Fitting an antibody to a GIY-YIG nuclease

A glutamate stands out from a helix at this binding site, carrying a negative charge right beside a bulky tryptophan. It belongs to our target, a GIY-YIG nuclease family protein from Bradyrhizobium, and the binder is an antibody Fv. Every structure and binding outcome here is computed, not measured.

Target: MTIQNPKPSDGKRIHGVYWLHLPEHTDPFTQGYVGITHRKSRQKEHRDSRRIPSGFIFTVLAENLTRFEAATMEWEHRKERNIGWNTKKGGGKFIRALMASGASPNV

Starting antibody: VH: EVKLVESGGGLVQPGGSLKLSCAASGITLSYHAMSWVRQTPEKRLEWVAYISSDGSSTYYPDTVKGRFTISRDNAKNSLYLQMSSLRSEDTAMYYCARDTGFSSISFGMDVWGAGTTVTVSS VL: DIQMTQSPSSLSASLGGKVTITCKASQDLFIFLAWYQHKPGKGPRLLIQYTRVRKPDIPSRFTGSGSGRDYSFSISNLEPEDIAIYYCLQSFNRATFGGGTQLEIK

The predicted pose of the binder on its target:
Amino acid sequence: MTIQNPKPSDGKRIHGVYWLHLPEHTDPFTQGYVGITHRKSRQKEHRDSRRIPSGFIFTVLAENLTRFEAATMEWEHRKERNIGWNTKKGGGKFIRALMASGASPNV
Amino acid sequence: EVKLVESGGGLVQPGGSLKLSCAASGITLSYHAMSWVRQTPEKRLEWVAYISSDGSSTYYPDTVKGRFTISRDNAKNSLYLQMSSLRSEDTAMYYCARDTGFSSISFGMDVWGAGTTVTVSS
Amino acid sequence: DIQMTQSPSSLSASLGGKVTITCKASQDLFIFLAWYQHKPGKGPRLLIQYTRVRKPDIPSRFTGSGSGRDYSFSISNLEPEDIAIYYCLQSFNRATFGGGTQLEIK
């Protein structure tokens, strides 16, 4: 039995997915830090992180996303802990629960 | 640069066996699920095998289940497809791909090789 | 299994024009629909995932839309390099491709 809320396409398109990386990094799925934001000030917040090297490059992977789309993309890039510079799995509890349920998410 | 290279295709008789290989460079396969997809002579794409990043889960469509076995060797950064009891309808170009999905839910196969041809003919 | 019906099976259009390809699913896919381009001698190229999200380096003239069971893919300002077979892929459950659309440019 699946609860229909939140709906995947609901909500404002104010989110983006970003990638913090070094110049030599080529693959956001394994390298750097991937995160979600609805504002560009996230660059400044990361400059103070103990796990993020100074001099990182901020690259936008996608923008104009709903929260669900951004969470799905973040989870896709960080399905496990400790990938690249991330320490936590990506996505929200809904996305991770959906992915953990296996092959047939209910509608 | 991420690169996937398939090999091991060829001509085989019905009922025969063939093992395909996929060598990866520029990525560490142990972080990723992988899939095999084939393109038939009619230009249809068909997913034929999926394996999780640690190899603990595999999935197949009914058309190949019991005949095909996907495996991986993460130490060699390689993916394999063992095909047995081959039929004429298995004739296709076979691709390996990095699968960014989880289990049988896939968000997209974003890195593909150029393929290797399997021809099953008497 | 989820059935995917892709239309049309072939298309011919002029340079600089616009084409639209559709996929209809036998059940709701939410956002889990992708579009691929496939040229001879190469592996398929992922263009769009999550229905509308372009992969890096994919030009904005490629667009995707849709929801529920009905999805569309459009190419505007057609260029000769766009000659290819295009496929939708549902990845909601047990990955299934549409039948493909051969695009030709006149």
């Amino acid at each position: 039995m699946t609860i229909q809320n939140p709906k995947p396409s609901d909500g404002k398109r104010i989110h983006g997915v970003y990638w913090l990386h070094l110049p030599e990094h080529t693959d956001p799925f394994t390298q750097g830090y991937v995160g979600i934001t609805h504002r560009k000030s996230r660059q400044k917040e990361h400059r103070d992180s103990r796990r993020i090297p100074s001099g990182f490059i901020f690259t936008v992977l996608a923008e104009n996303l709903t929260r669900f789309e951004a969470a799905t993309m973040e989870w896709e890039h960080r399905k496990e802990r400790n990938i690249g510079w991330n320490t936590k799995k990506g996505g929200g509890k809904f996305i991770r629960a959906l992915m953990a349920s296996g092959a047939s998410p209910n509608v | 640069e991420v690169k996937l290279v398939e090999s091991g295709g060829g001509l085989v008789q019905p009922g025969g066996s063939l093992k395909l290989s996929c060598a990866a460079s520029g990525i560490t396969l142990s972080y990723h699920a992988m899939s095999w997809v084939r393109q038939t002579p009619e230009k249809r794409l068909e997913w034929v095998a999926y394996i999780s990043s640690d190899g603990s889960s595999t999935y197949y469509p009914d058309t190949v289940k019991g005949r095909f076995t996907i495996s991986r060797d993460n130490a060699k950064n390689s993916l394999y497809l063992q095909m047995s009891s081959l039929r004429s309808e298995d004739t296709a170009m076979y691709y390996c791909a990095r699968d960014t999905g989880f289990s049988s839910i896939s968000f997209g196969m974003d890195v593909w090789g150029a393929g290797t041809t399997v021809t099953v003919s008497s | 299994d989820i059935q995917m019906t892709q239309s049309p099976s072939s298309l011919s259009a002029s340079l600089g024009g616009k084409v639209t390809i559709t996929c209809k699913a036998s059940q709701d896919l939410f956002i889990f629909l992708a579009w691929y381009q496939h040229k001879p001698g190469k592996g398929p190229r992922l263009l769009i995932q999550y229905t509308r999200v372009r992969k890096p380096d994919i030009p904005s003239r490629f667009t995707g839309s849709g929801s529920g069971r009905d999805y569309s893919f459009s190419i505007s300002n057609l260029e000769p390099e766009d000659i290819a077979i295009y496929y939708c892929l549902q990845s909601f459950n047990r990955a299934t491709f549409g039948g493909g659309t051969q695009l030709e440019i006149k």

Antibody residues are marked HC (heavy chain) or LC (light chain), and unmarked residues are the target's. Numbering runs sequentially along each chain, without an antibody scheme.

In the starting model, that glutamate, E76, hydrogen bonds with HC T100, LC Q49 and LC Y50. The third heavy-chain binding loop, CDR-H3, lies against W75 and M99, while LC I31 covers F68, E69 and T72. Each mutant is made from and compared with the reference, the best design so far.

1. What happens with HC S104G, LC V53L and LC N93R? Prediction: binding is expected to be much weaker, so the reference stays. HC S104 originally rests on A103, LC V53 grazes A62 and L65, and LC N93 grazes S104. The mutant cannot be placed reliably, leaving the cause open.

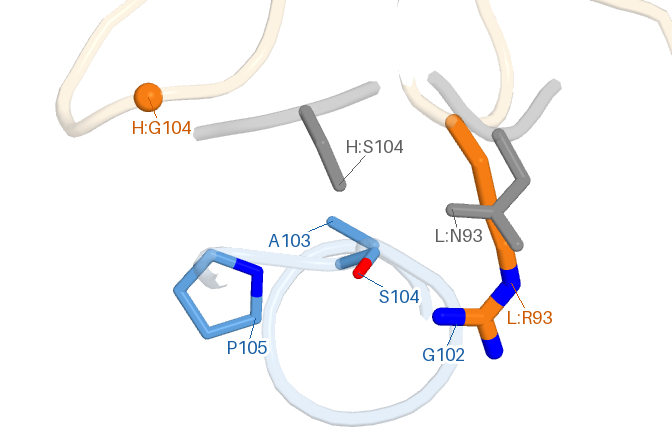
LC N93R and HC S104G near A103 and S104, with old side chains gray, new ones orange and target residues blue. Throughout, dashed lines are the polar contacts of just the one model drawn; the discussion ignores those that don't recur across predictions.

2. What about HC T28D, HC I105L and HC G108K? Prediction: this mutant is expected to be a much stronger binder and becomes the reference. HC K108 forms a salt bridge with E76, where glycine had no lasting contact. HC L105 trades M99, G102, A103 and P105 for S104, and HC D28 stays off the target. As the pose shifts, LC F32 loses L98, but backbone hydrogen bonds form from HC G101 to K79 and from HC F102 to W75 and E76. Charge pairing and a better seated loop plausibly help, though no mutation is isolated.

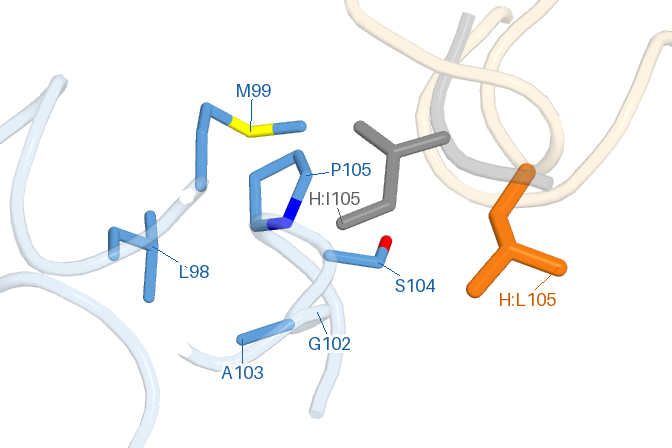
HC I105L near M99, S104 and P105.

3. How do HC H32Y, HC F102L and LC F92K fare? Prediction: they are predicted to impair binding and are dropped. In the reference, HC F102 nestles among T72, W75, I95, L98, M99 and P105. The mutant docks differently, with the leucine on L65 and E69. HC Y32 meets P105 instead of T30, and LC K92 loses P105 and N106. Removing both phenylalanines may unseat the antibody.

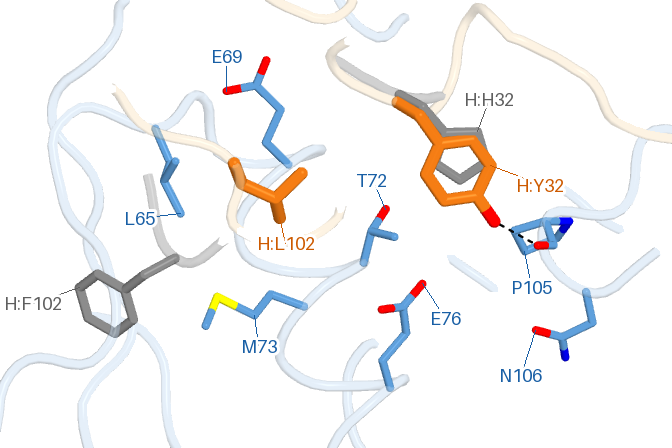
HC F102L and HC H32Y near L65, E69 and P105, with the old binder overlaid on the new pose.

4. What follows from HC A33E, HC F102L and HC S104G? Prediction: predicted binding is much weaker, and the reference stands. HC E33 gains a salt bridge with K79, and HC position 104 makes no lasting contact either way. HC L102 keeps only P105, suggesting that a new charge pair cannot repay the lost hydrophobic packing.

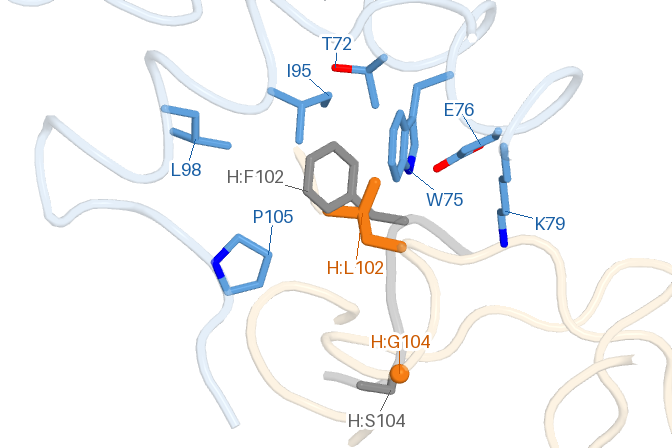
HC F102L and HC S104G with W75, I95 and P105.

5. How does HC S104G combine with LC R94G? Prediction: the pair is predicted to impair binding greatly and is discarded. Neither position holds the target before or after. Yet HC F102 loses I95 and its backbone bonds to W75 and E76, while HC L105 gains G102. Glycine's flexibility may loosen the loops.

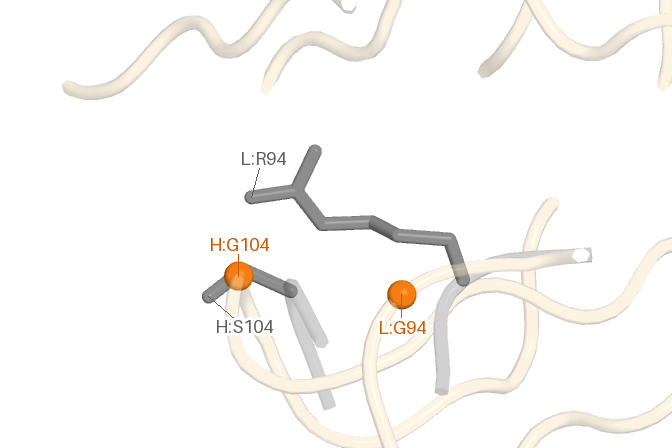
HC S104G and LC R94G, with no target residue close enough to draw.

6. What do HC T100S, LC P56R and LC F92Y do? Prediction: a much weaker binder is expected, and none is kept. The original residues make snug contacts: HC T100 with F29, LC P56 with L61, and LC F92 with P105 and N106. Each replacement is more polar, which may suit these surfaces poorly, but there is no trustworthy pose to check.

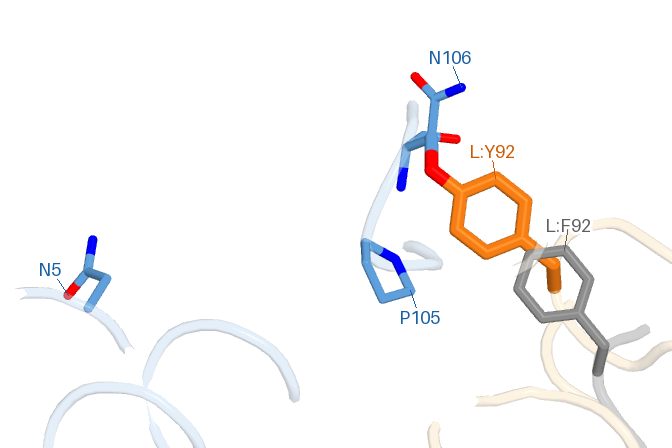
LC F92Y near N5, P105 and N106.

7. And HC L105S, HC K108Y and LC N93S? Prediction: predicted binding is weaker, so the reference holds. Neutral HC Y108 merely brushes E76, losing the salt bridge. HC S105 only skims S104, and LC S93 gives up a hydrogen bond to N106. The pose shifts, returning HC T100 to E76 and breaking the backbone bonds of HC G101 and HC F102. This fits a role for the lysine in seating the loop.

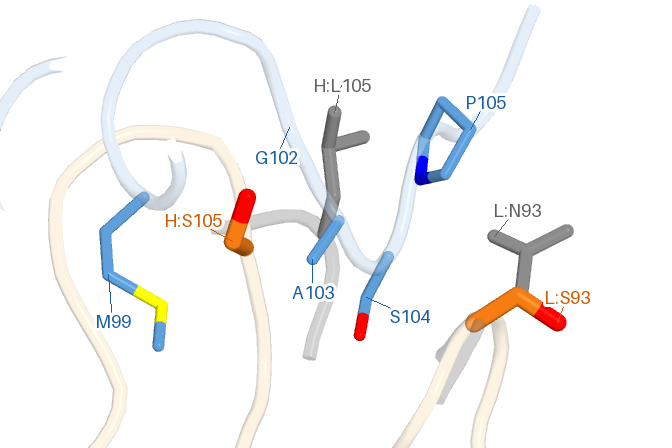
HC L105S and LC N93S near A103 and S104, with the old binder overlaid on the new pose.

8. What comes of LC V53L with LC R94G? Prediction: they are predicted to impair binding severely and are set aside. In the reference, LC V53 sits against L65, while LC R94 has no stable target partner. No dependable pose emerges, so contacts cannot explain the loss.

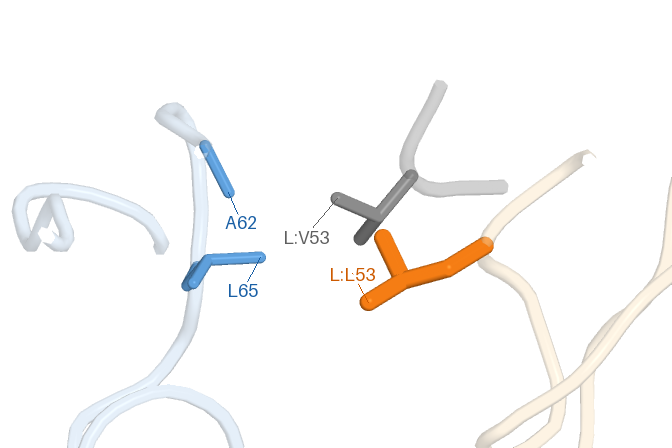
LC V53L beside A62 and L65.

9. How about HC S103P, LC F30Q and LC R52N? Prediction: this mutant is expected to be a far weaker binder and is dropped. Its placement is uncertain. The mutations remove the ring lying on P8 and the arginine paired with E69, while proline may distort CDR-H3 where serine only skimmed the target.

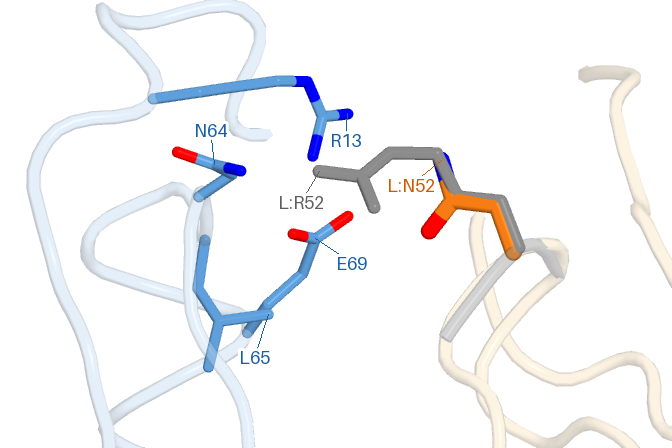
LC R52N near R13 and E69, with the mutant overlaid on the reference pose.

10. What is the effect of HC I27L, HC G101F and HC K108M? Prediction: predicted binding is far weaker, leaving the reference unchanged. HC I27 only grazes D27, but the other positions are central. Methionine cannot form the E76 salt bridge, and phenylalanine may crowd the backbone that bonds to K79. Without a reliable pose, the cause remains an inference.

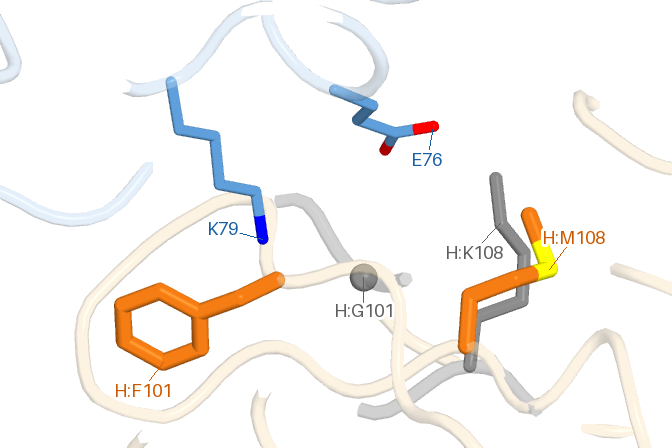
HC G101F and HC K108M near E76 and K79, with the mutant overlaid on the reference pose.

11. What if HC F102L accompanies LC V53L? Prediction: a much weaker binder is expected, and neither is retained. No convincing complex forms in the model. Losing the ring beside W75 could be responsible, as could extra bulk against L65.

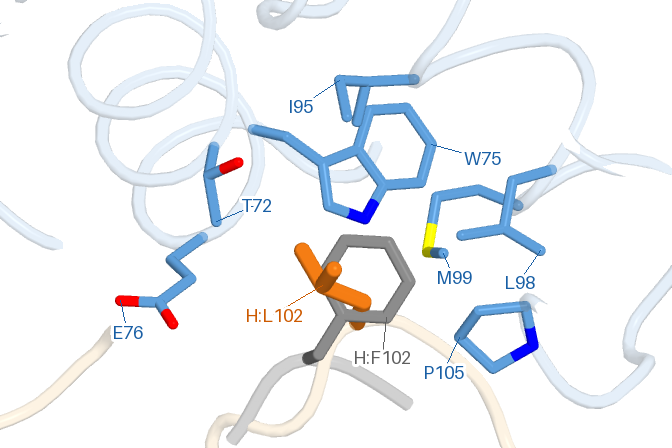
HC F102L among W75, I95, L98 and M99.

12. Where do HC G101L, LC Y50Q and LC R52K lead? Prediction: they are predicted to impair binding sharply and are discarded. In the reference, LC Y50 covers T72 and M73 and hydrogen bonds to E76, a double role glutamine may struggle to fill. The partners of K79 and E69 change too, and the pose is too uncertain to assign blame.

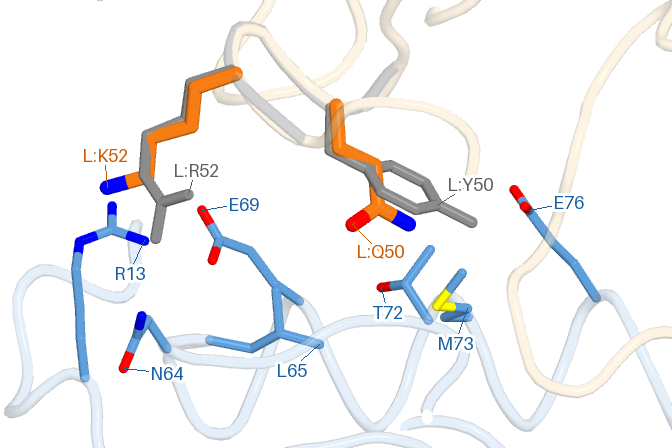
LC Y50Q and LC R52K near E69, M73 and E76, with the mutant overlaid on the reference pose.

13. How does HC F102L fare with LC R94G? Prediction: predicted binding is much weaker, so the reference remains. HC L102 retains T72, W75 and M99 but lacks I95, L98, P105 and the backbone bonds. LC G94 just brushes N106, and LC F32 loses T72. Leucine seems too small for this patch, although the glycine may contribute.

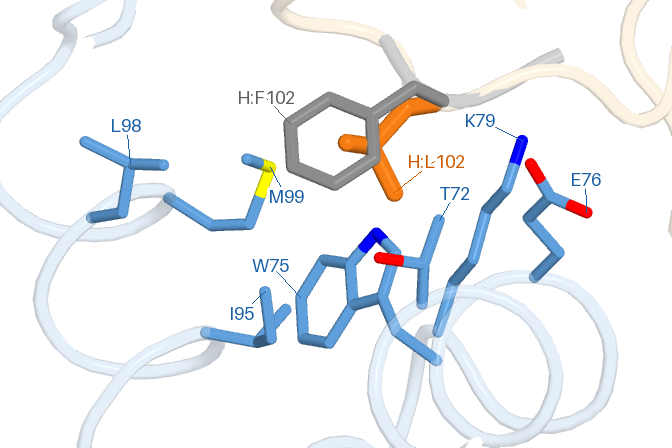
HC F102L near T72, W75 and M99.

14. What about LC F30L and LC T51I? Prediction: they are predicted to improve binding, and this mutant becomes the reference. LC L30 keeps the contact with P8, while LC position 51 remains off the target. Elsewhere, LC I31 gains P8, HC F102 gains S104 and HC S106 gains P105. The benefit may come indirectly, through a closer overall fit.

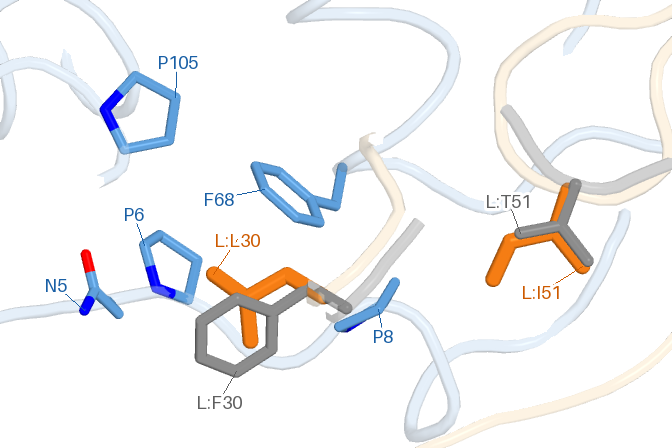
LC F30L and LC T51I with P8, F68 and P105.

15. What do HC Y31D and LC F32Y bring? Prediction: the mutant is expected to be a much weaker binder and is set aside. HC Y31 normally rests on T30, and LC F32 on F68, T72 and P105. Burying a charge or hydroxyl there could be costly, though the mutant's pose is unresolved.

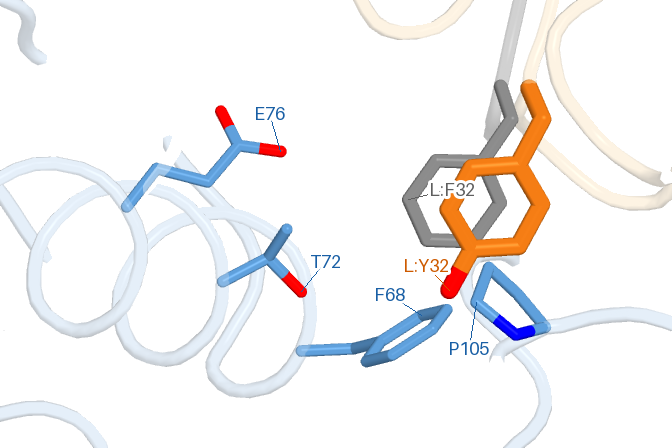
LC F32Y near F68, T72 and P105, with the mutant overlaid on the reference pose.

16. How do HC L105V, LC R52Q and LC V53T perform? Prediction: predicted binding is weaker, and none carries forward. LC Q52 removes a positive charge near R13, LC T53 still meets L65, and HC position 105 remains marginal. However, HC F102 loses S104 and its backbone bond to E76, and HC S106 loses P105, perhaps outweighing any relief from repulsion.

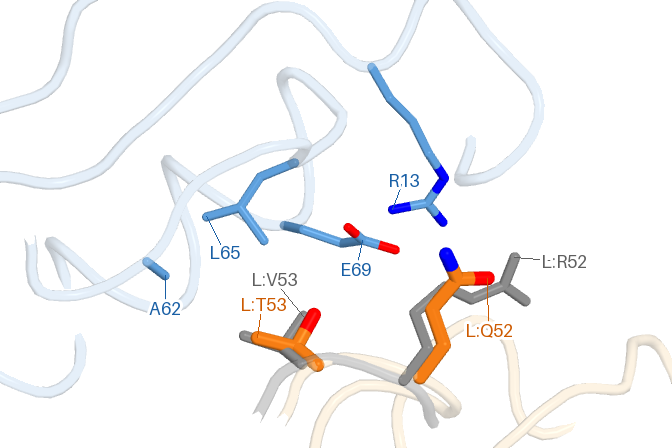
LC V53T and LC R52Q near R13 and L65.

17. What results from HC S103I, LC R52K and LC S91A? Prediction: they are predicted to impair binding greatly, so the reference stays. Faint contacts of HC S103 with K79 and LC S91 with P105 vanish, while LC K52 keeps a positive charge beside R13. The shifted pose adds contacts, including HC H32 with F29, but pulls HC F102 off T72 and W75, probably the greater cost.

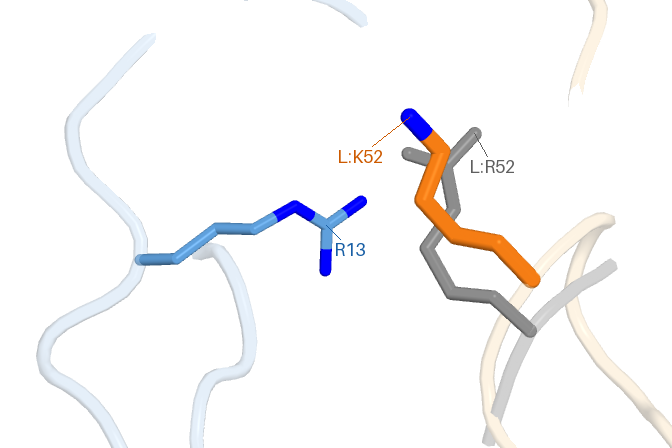
LC R52K beside R13.

18. What happens with HC G101L, LC I31L and LC F92M? Prediction: a far weaker binder is expected, and the mutations are dropped. In the reference, HC G101 bonds to K79, LC I31 fits against P8, F68, E69 and T72, and LC F92 lies on P105. Shape may matter as much as hydrophobicity here, but no reliable pose confirms it.

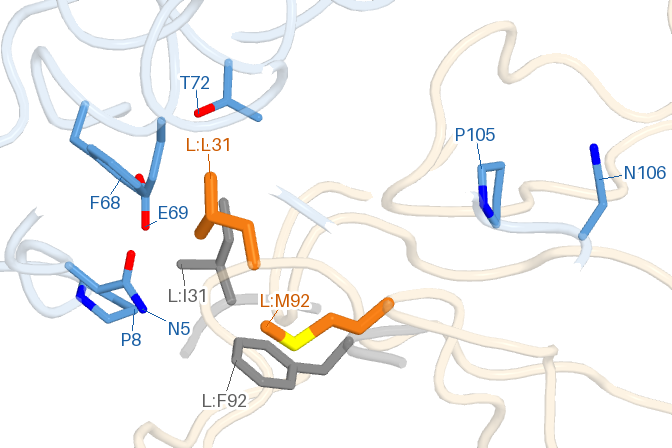
LC I31L and LC F92M near F68, T72 and P105.

The best design overall is mutant 14, carrying HC T28D, HC I105L, HC G108K, LC F30L and LC T51I. Its interface is confidently modelled, and its predicted binding is much stronger than the starting antibody's.

Final antibody: VH: EVKLVESGGGLVQPGGSLKLSCAASGIDLSYHAMSWVRQTPEKRLEWVAYISSDGSSTYYPDTVKGRFTISRDNAKNSLYLQMSSLRSEDTAMYYCARDTGFSSLSFKMDVWGAGTTVTVSS VL: DIQMTQSPSSLSASLGGKVTITCKASQDLLIFLAWYQHKPGKGPRLLIQYIRVRKPDIPSRFTGSGSGRDYSFSISNLEPEDIAIYYCLQSFNRATFGGGTQLEIK

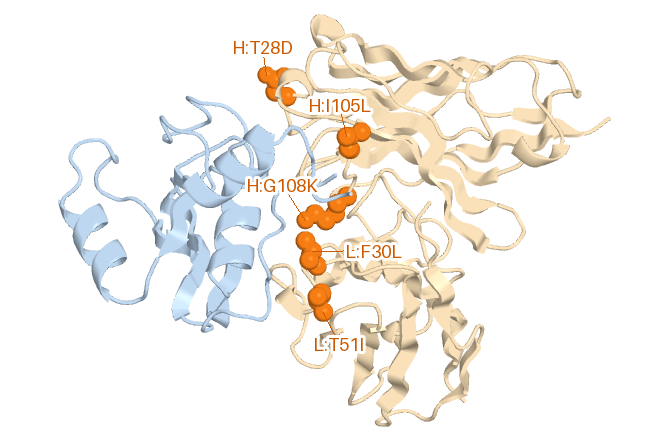
The whole final complex, with the target pale blue, the binder pale orange and mutated side chains as orange spheres.

What does this target want? The predictions favor a large aromatic side chain at HC 102, filling the hydrophobic patch around W75, I95, L98 and M99. They favor glycine at HC 101, whose backbone bonds to K79, and both a positive charge at HC 108 and tyrosine at LC 50 to meet E76.

Around that core, the favored model pairs HC R98 with D27, rests HC T100 on F29 and lays HC Y31 on T30. Nonpolar side chains at LC 30, 31, 32, 53 and 92 cover P8, F68, L65 and P105.

The predictions argue against shrinking HC F102, enlarging HC G101, neutralizing HC K108, making the packing residues more polar, or introducing glycine at HC 104 or LC 94. Because the mutations always come in groups, these preferences are inferred from patterns across mutants.